# Reading a nanobody interface on HisIE

The surface this nanobody covers on its target, the bacterial histidine biosynthesis bifunctional protein HisIE, consists of a helix, the short loop after it and neighbouring strands. It mixes hydrophobic side chains with polar and charged ones.

Target sequence: MSEQPPQLRAAVVQDAATQQVLMLAWMDTEALERTIATGEVHFWSRSRRRLWRKGETSGNVLLLRDLSIDCDGDAILVRATPTGPVCHTGAATCFRPLTDGDR

Starting nanobody sequence: EVQLVESGGGVVQPGGSLRLSCAASGFTFSTYAMYWYRQAAGIERELIASINGGGKTNYVDSVKGRFTISRDNSENTMYLQMNSLRAEDTGLYYCTAQVLLYRWGGPYIARYWGQGTLVTVSS

In silico complex, binder last:
């Protein structure tokens, strides 16, 4: 018996109050179910190949406000309230301007 | 079919208390996070409190220390104990949940709202 690879949707995470885009991650069905059940945002970690609750190590969880799916059904908008810095660098968002070093 | 029914609203003096109830049916209540929202006249609904299936709670700052959310999974009921009520707490109070449903073609997310229960804080 073997498991099929998870069917993943891109998850765009937006601060529900400021509308700032915080991060991009991936969700399978289990991540969606856990997010809805707990009210804390869960993802599928592609690098670790497992379910991941955002903030499980740092405590900086994302509190769910709303979930939406895009018109093609292949991406999810996650509106959330962050409880601390979202990015592992300590920043509020995982996005920064592109620079020459990013080429 | 999913139903959420609020009760317990009424008229109360400032400094008073009320306890709201949200009776739920049509889904596996114990596994889903539940939410209280309120709506004052002319304002969009705002989240005030949440409780997940395991009983973990979250509150917005304006109600923290005054309101207590709880749930009784054996009765499929969520509660909001409101103490030290203020005039600005006046509004319609709604319970809500997002439920994951499965249809032909995969899962979809549905949000359900109750009809609301009115809380009026006046002297």
């Amino acid at each position: 018996m073997s498991e099929q690879p998870p069917q993943l949707r891109a998850a765009v995470v937006q601060d529900a109050a400021t509308q700032q885009v915080l991060m991009l991650a991936w969700m399978d069905t289990e991540a969606l179910e856990r997010t809805i059940a707990t009210g804390e945002v869960h993802f599928w970690s592609r690098s670790r190949r497992r379910l991941w609750r955002k903030g499980e190590t740092s405590g900086n969880v994302l509190l769910l406000r709303d979930l939406s799916i895009d018109c093609d059904g292949d991406a999810i908008l996650v509106r959330a309230t962050p409880t601390g810095p979202v990015c592992h660098t300590g920043a509020a968002t995982c996005f920064r301007p592109l620079t020459d070093g990013d080429r | 079919e999913v139903q959420l029914v609020e009760s317990g609203g009424g008229v109360v003096q400032p400094g008073g208390s009320l306890r709201l109830s949200c009776a739920a049916s049509g889904f596996t209540f114990s596994t889903y996070a539940m939410y209280w929202y309120r709506q004052a006249a002319g304002i969009e609904r705002e989240l005030i409190a949440s409780i997940n299936g395991g009983g973990k709670t979250n509150y917005v700052d304006s109600v923290k220390g005054r309101f207590t959310i709880s749930r009784d999974n054996s009765e499929n009921t969520m509660y909001l104990q409101m103490n030290s009520l203020r005039a600005e707490d006046t509004g319609l109070y709604y319970c809500t949940a997002q439920v994951l449903l499965y249809r032909w073609g995969g899962p979809y997310i549905a949000r359900y709202w109750g009809q609301g229960t009115l809380v009026t804080v006046s002297s």

All structures and effects on binding described here are computed, not measured. Residues are numbered sequentially along each chain, with no antibody numbering scheme. Every mutation is in the binder, and each mutant is made from and compared with the parent, the best design up to that point.

1. Problem: Binder Tyr35, in CDR1, only grazes target Gly39 and Leu64. What happens when p.Tyr35Phe removes its hydroxyl? Solution: Predicted binding is sharply reduced, and the starting design remains the parent. The mutant cannot be placed reliably on the target. The hydroxyl seems to matter, although the light contacts of the tyrosine do not explain why.

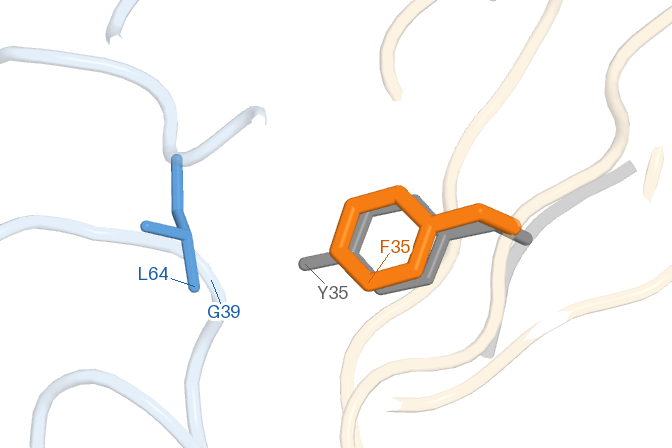
The p.Tyr35Phe site, with the old side chain in gray, the new one in orange and target Gly39 and Leu64 in blue. Here and below, any dashes link polar atoms that lie close in one sampled model; the text counts only contacts that most of the models share.

2. Problem: How does p.Tyr35Leu fare, putting a smaller aliphatic side chain in place of the ring beside target Gly39 and Leu64? Solution: It greatly reduces predicted binding. No dependable arrangement of the complex emerges, which suggests that hydrophobic character alone is not enough here.

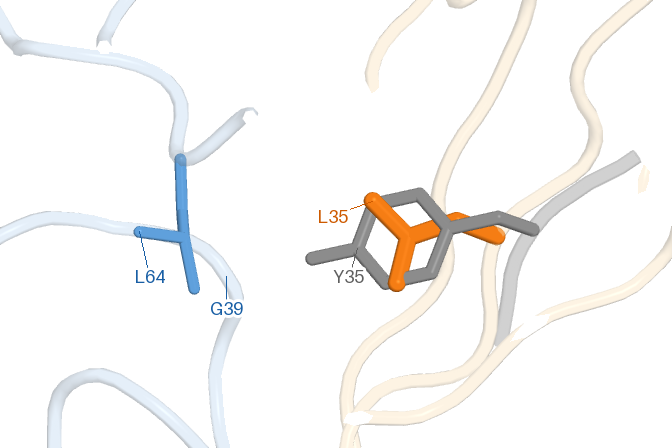
The p.Tyr35Leu site beside target Gly39 and Leu64.

3. Problem: What does the larger ring of p.Tyr35Trp do where tyrosine brushes target Gly39 and Leu64? Solution: Predicted binding is reduced, though less severely than with phenylalanine or leucine. The binding mode is uncertain. Tryptophan can donate a hydrogen bond, so it may partly stand in for tyrosine despite its different shape.

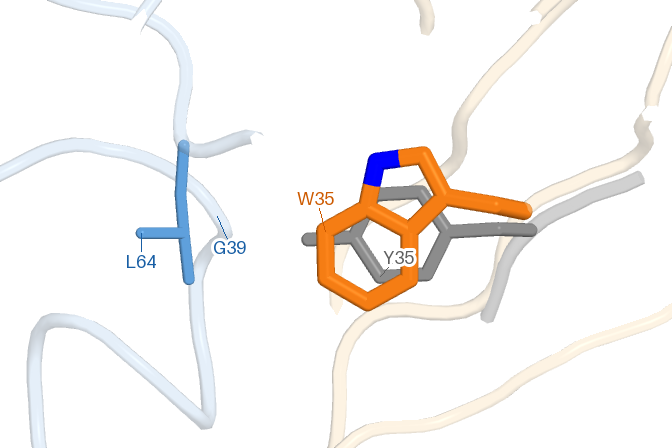
Target Gly39 and Leu64 with the binder mutation p.Tyr35Trp.

4. Problem: Binder Tyr102, in CDR3, rests against target Thr29 and hydrogen-bonds to target Glu33. What follows when p.Tyr102Arg brings in a positive charge? Solution: Predicted binding is essentially unchanged, and the parent is kept. The arginine makes no lasting contact with the target, so the tyrosine's contacts appear dispensable. An opposite charge nearby does not guarantee a salt bridge.

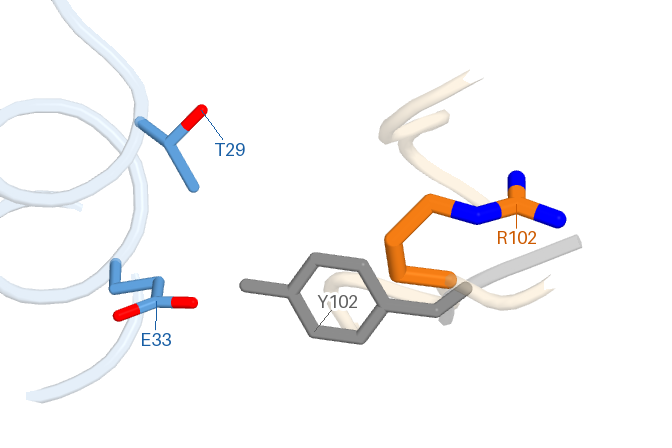
The p.Tyr102Arg site with target Thr29 and Glu33.

5. Problem: Binder Tyr32, in CDR1, leans on target Ile36, while binder Arg111, in CDR3, hydrogen-bonds to the backbone of target Arg65 and forms a salt bridge with target Asp66. What is the effect of p.Tyr32Phe + p.Arg111Ser? Solution: The pair strongly reduces predicted binding. The complex is too uncertain for new contacts to be read. Serine lacks the reach and charge of arginine, a plausible cause, but the two mutations cannot be separated here.

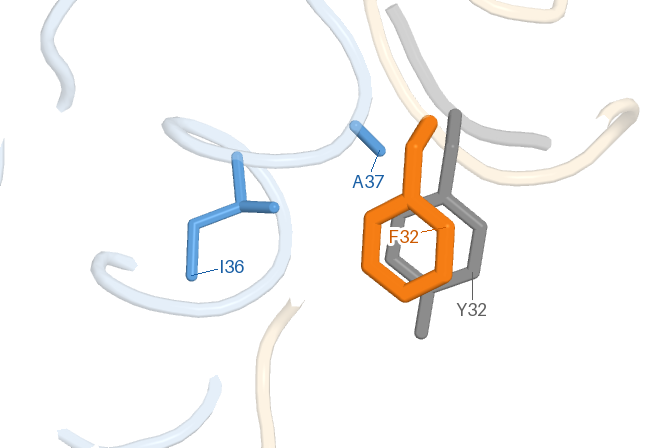
The p.Tyr32Phe site with target Ile36 and Ala37.

6. Problem: Binder Asn52, in CDR2, sits against target Thr38 and hydrogen-bonds to its backbone, and binder Ile109, in CDR3, touches target Leu67. How does p.Asn52Ile + p.Ile109Val compare with the parent? Solution: Predicted binding is much reduced. The mutant has no trustworthy placement. One mutation removes a hydrogen-bonding amide and the other shortens a hydrophobic side chain, and either or both could be responsible.

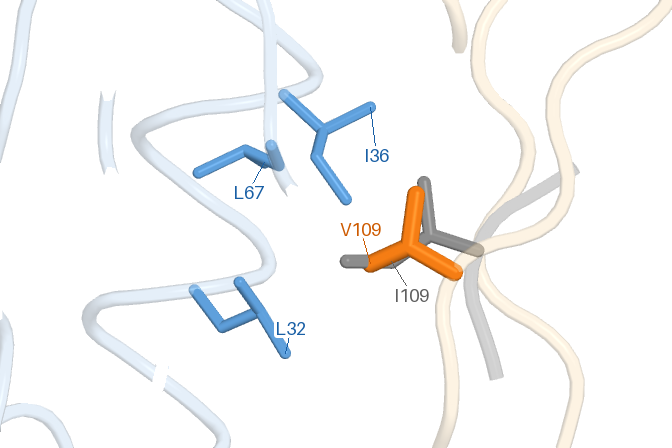
The p.Ile109Val site among target Leu32, Ile36 and Leu67.

7. Problem: What if p.Ile109Arg alone replaces the isoleucine that meets target Leu67? Solution: The result is reduced predicted binding, with no settled position on the target. This part of the surface is hydrophobic, so it probably offers a long, charged side chain little in return for shedding water.

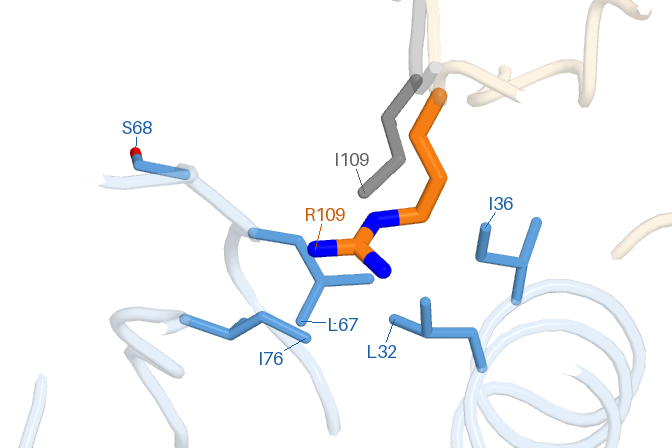
The p.Ile109Arg mutant laid onto the parent's pose, with target Leu32, Ile36, Leu67, Ser68 and Ile76.

8. Problem: Binder Tyr32 contacts target Ile36, and binder Asn58, in CDR2, just reaches target Leu63. What comes of removing one ring and adding another with p.Tyr32Gly + p.Asn58Tyr? Solution: Predicted binding is reduced. The geometry of the complex is left in doubt. Glycine cannot cover Ile36 and may loosen CDR1, but the new tyrosine could also contribute.

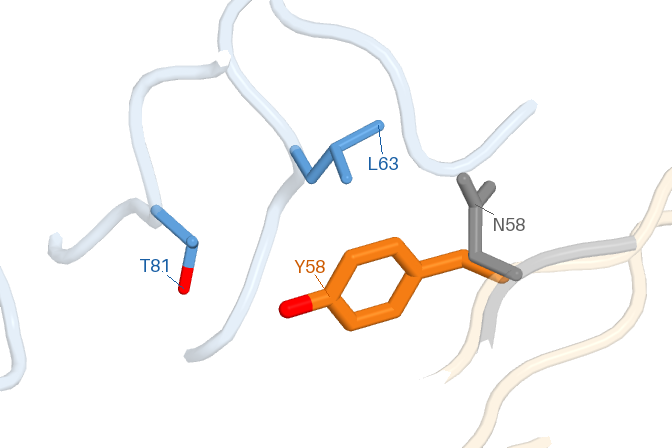
The p.Asn58Tyr site with target Leu63 and Thr81.

9. Problem: Binder Arg111 engages target Asp66 and the backbone of target Arg65. How does the polar but neutral p.Arg111Gln perform? Solution: There is a large reduction in predicted binding, and no reliable complex is modelled. Glutamine is shorter and cannot form a salt bridge, so this single mutation points to a need for the charge of arginine, its reach or both.

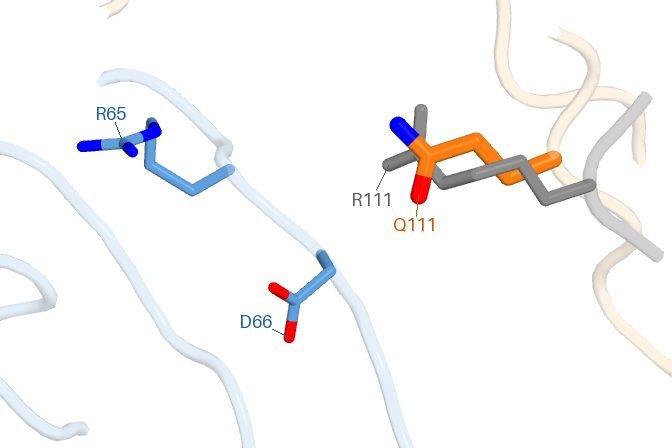
Target Arg65 and Asp66 with the binder mutation p.Arg111Gln.

10. Problem: Binder Leu100, in CDR3, lies against Glu33 and Ile36 of the target helix. What does p.Leu100Gly do? Solution: It reduces predicted binding steeply. The mutant finds no well-defined orientation. Removing the side chain likely gives up hydrophobic contact with the helix, and glycine may also make the loop more mobile.

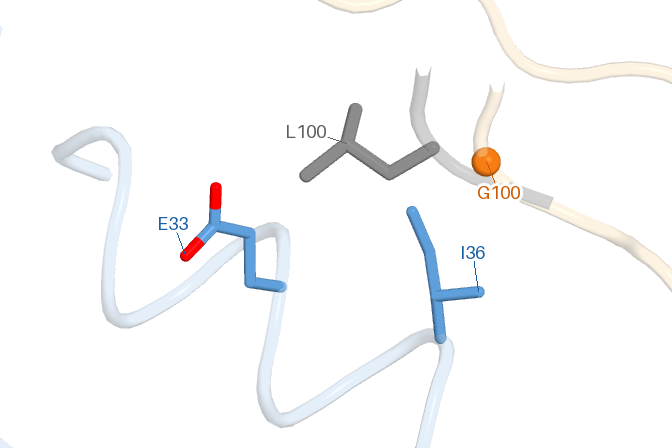
The p.Leu100Gly site with target Glu33 and Ile36.

11. Problem: Binder Asn52 touches target Thr38 and bonds to its backbone, while binder Asn58 skims target Leu63. What is the result of p.Asn52Gln + p.Asn58Ile? Solution: Predicted binding is reduced, so the starting design is still the parent. New contacts cannot be assigned with confidence. Glutamine's extra carbon may push the amide out of position, though the effect of the isoleucine is not isolated.

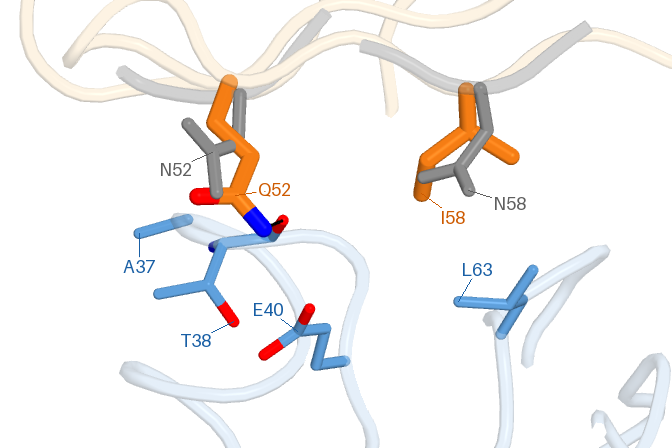
The p.Asn52Gln + p.Asn58Ile sites with target Ala37, Thr38, Glu40 and Leu63.

12. Problem: Binder Val99, in CDR3, has no persistent contact with the target. What happens when p.Val99Ile enlarges it by one carbon? Solution: Predicted binding is improved, and this mutant becomes the parent. Ile99 has no persistent contact either, but binder Leu100 now reaches target Leu32 and binder Pro107 meets target Arg9. The effect is probably indirect, with the larger side chain adjusting how CDR3 sits.

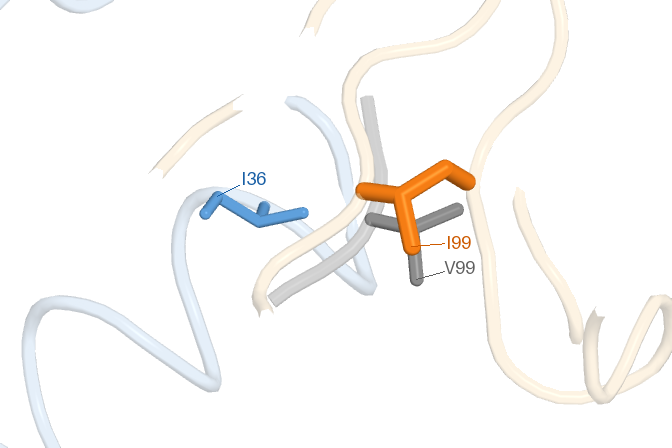
The p.Val99Ile site with target Ile36.

13. Problem: Binder Gly54, in CDR2, makes no regular target contact, and binder Pro107, in CDR3, rests on target Arg9. How does p.Gly54Tyr + p.Pro107Leu fare? Solution: The pair greatly improves predicted binding, and both mutations are carried forward. Tyr54 lies against target Thr38, while Leu107 keeps the Arg9 contact and adds target Ile69. Relative to the parent, binder Gly53 also gains a backbone-to-backbone hydrogen bond with target Ala37, and binder Gln98 a hydrogen bond to target Asp66. Fuller packing by both loops may seat the nanobody better, but neither mutation can be credited alone.

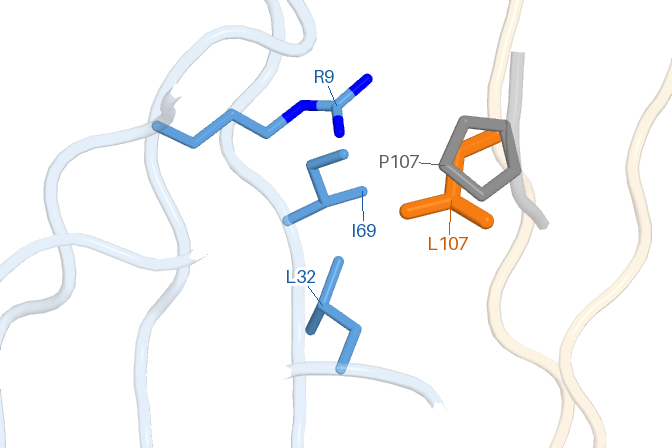
The p.Pro107Leu site with target Arg9, Leu32 and Ile69.

14. Problem: The backbone of binder Gly53, in CDR2, hydrogen-bonds to that of target Ala37. What does adding a methyl group with p.Gly53Ala do? Solution: Predicted binding is improved, making this the new parent. Ala53 preserves the hydrogen bond and also nestles against Ala37. The methyl probably fills a small gap and may steady the loop.

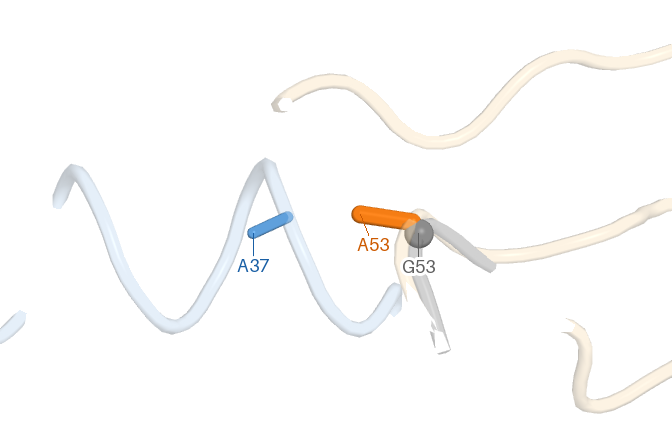
Target Ala37 with the binder mutation p.Gly53Ala.

15. Problem: In this parent, binder Arg111 still pairs with target Asp66 and bonds to the backbone of target Arg65. What follows from the aromatic p.Arg111Phe? Solution: Predicted binding is heavily reduced, and the mutation is dropped. Phe111 touches Asp66 but makes neither polar interaction. Binder Gln98 loses its hydrogen bond to Asp66 while gaining contact with target Ile36, and binder Leu47 and Ile109 part from target Arg65 and Ser68, respectively. As with glutamine, the likely cause is the loss of a long, charged anchor.

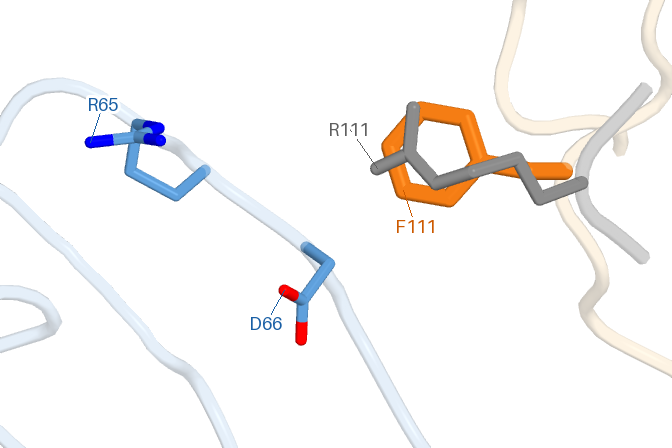
The p.Arg111Phe site with target Arg65 and Asp66.

16. Problem: Binder Tyr35 remains in glancing contact with target Gly39 and Leu64. How does the flexible amide of p.Tyr35Gln compare? Solution: It reduces predicted binding, and the parent stays. Gln35 holds no stable target contact, and binder Ile109 loses touch with target Ser68. Glutamine and tryptophan cost less than phenylalanine and leucine, hinting that a polar group helps, although the parents differ and the contacts do not settle the matter.

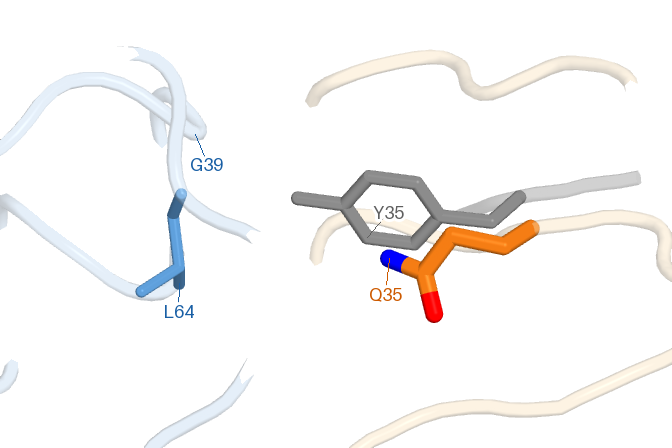
The p.Tyr35Gln site beside target Gly39 and Leu64.

17. Problem: Binder Asn52 contacts target Thr38 and hydrogen-bonds to its backbone. What does p.Asn52Ile do by itself? Solution: Predicted binding is sharply reduced. Ile52 still touches Thr38, but the hydrogen bond is gone. Binder Ala53, Tyr54 and Ile109 also lose their packing against target Ala37, Thr38 and Ser68, respectively. The amide's bond probably helps hold CDR2 at the end of the helix.

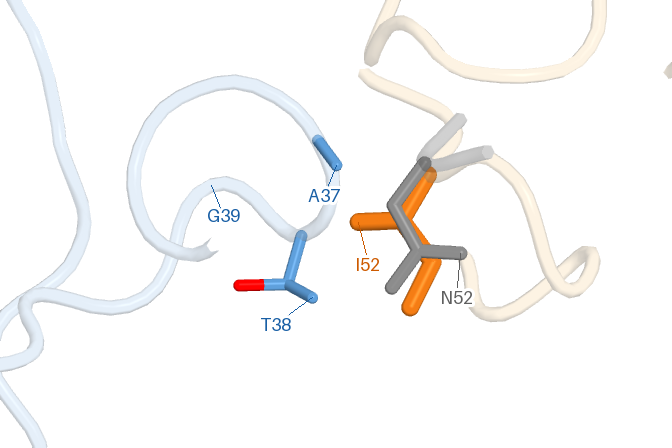
The p.Asn52Ile site with target Ala37, Thr38 and Gly39.

18. Problem: What if p.Asn52Thr offers a hydroxyl in place of the amide that bonds to the backbone of target Thr38? Solution: Predicted binding is greatly reduced, and the parent is retained. Thr52 contacts Thr38 without the hydrogen bond, and a new contact between binder Leu107 and target Leu32 does not compensate. The position seems to need the particular length and geometry of asparagine as well as its polarity.

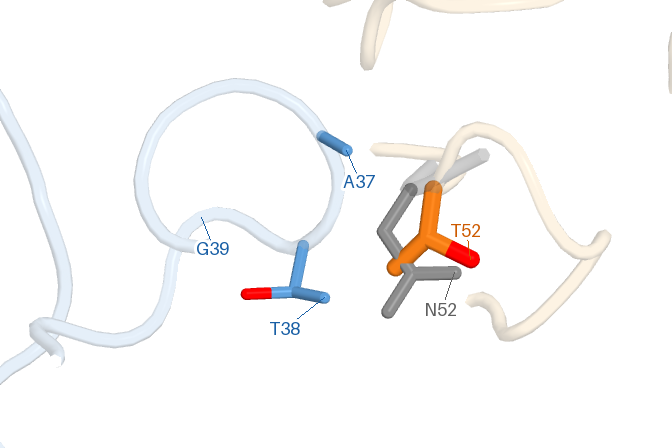
Target Ala37, Thr38 and Gly39 with the binder mutation p.Asn52Thr.

The best design overall is mutant 14, which carries p.Gly53Ala + p.Gly54Tyr + p.Val99Ile + p.Pro107Leu. Its predicted binding is greatly improved over the start, and its interface is modelled with confidence.

Final nanobody sequence: EVQLVESGGGVVQPGGSLRLSCAASGFTFSTYAMYWYRQAAGIERELIASINAYGKTNYVDSVKGRFTISRDNSENTMYLQMNSLRAEDTGLYYCTAQILLYRWGGLYIARYWGQGTLVTVSS

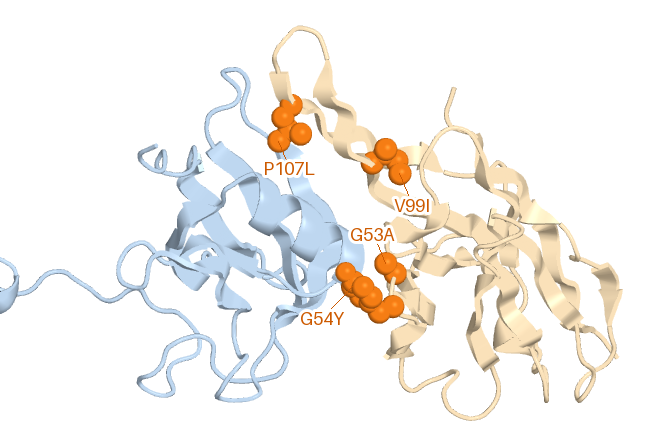
The whole final complex, with the target in pale blue, the binder in pale orange and the side chains that differ from the start as orange spheres.

Against this surface of HisIE, the predictions favor precise polar anchors combined with hydrophobic packing. The anchors are binder Asn52, bonded to the backbone of target Thr38, and binder Arg111, which engages target Asp66 and the backbone of target Arg65. Binder Gln98 also bonds to Asp66 and binder Lys56 pairs with target Glu40, though neither is tested by mutation.

For packing, the predictions favor aliphatic side chains in CDR3: Leu100 on target Leu32, Glu33 and Ile36, Ile109 on target Leu67 and Ser68, and Ile99 as likely indirect support. In CDR2 they favor Ala53 against target Ala37. Binder Tyr54 and Leu107 are favored as a pair, the first on target Thr38 and the second on target Arg9 and Ile69. Binder Tyr35 is preferred to every replacement tried despite its faint contact, whereas position 102 tolerates arginine. The changes that the predictions advise against are replacing Tyr35 or Asn52, neutralizing Arg111, stripping Leu100 to glycine and putting arginine at position 109.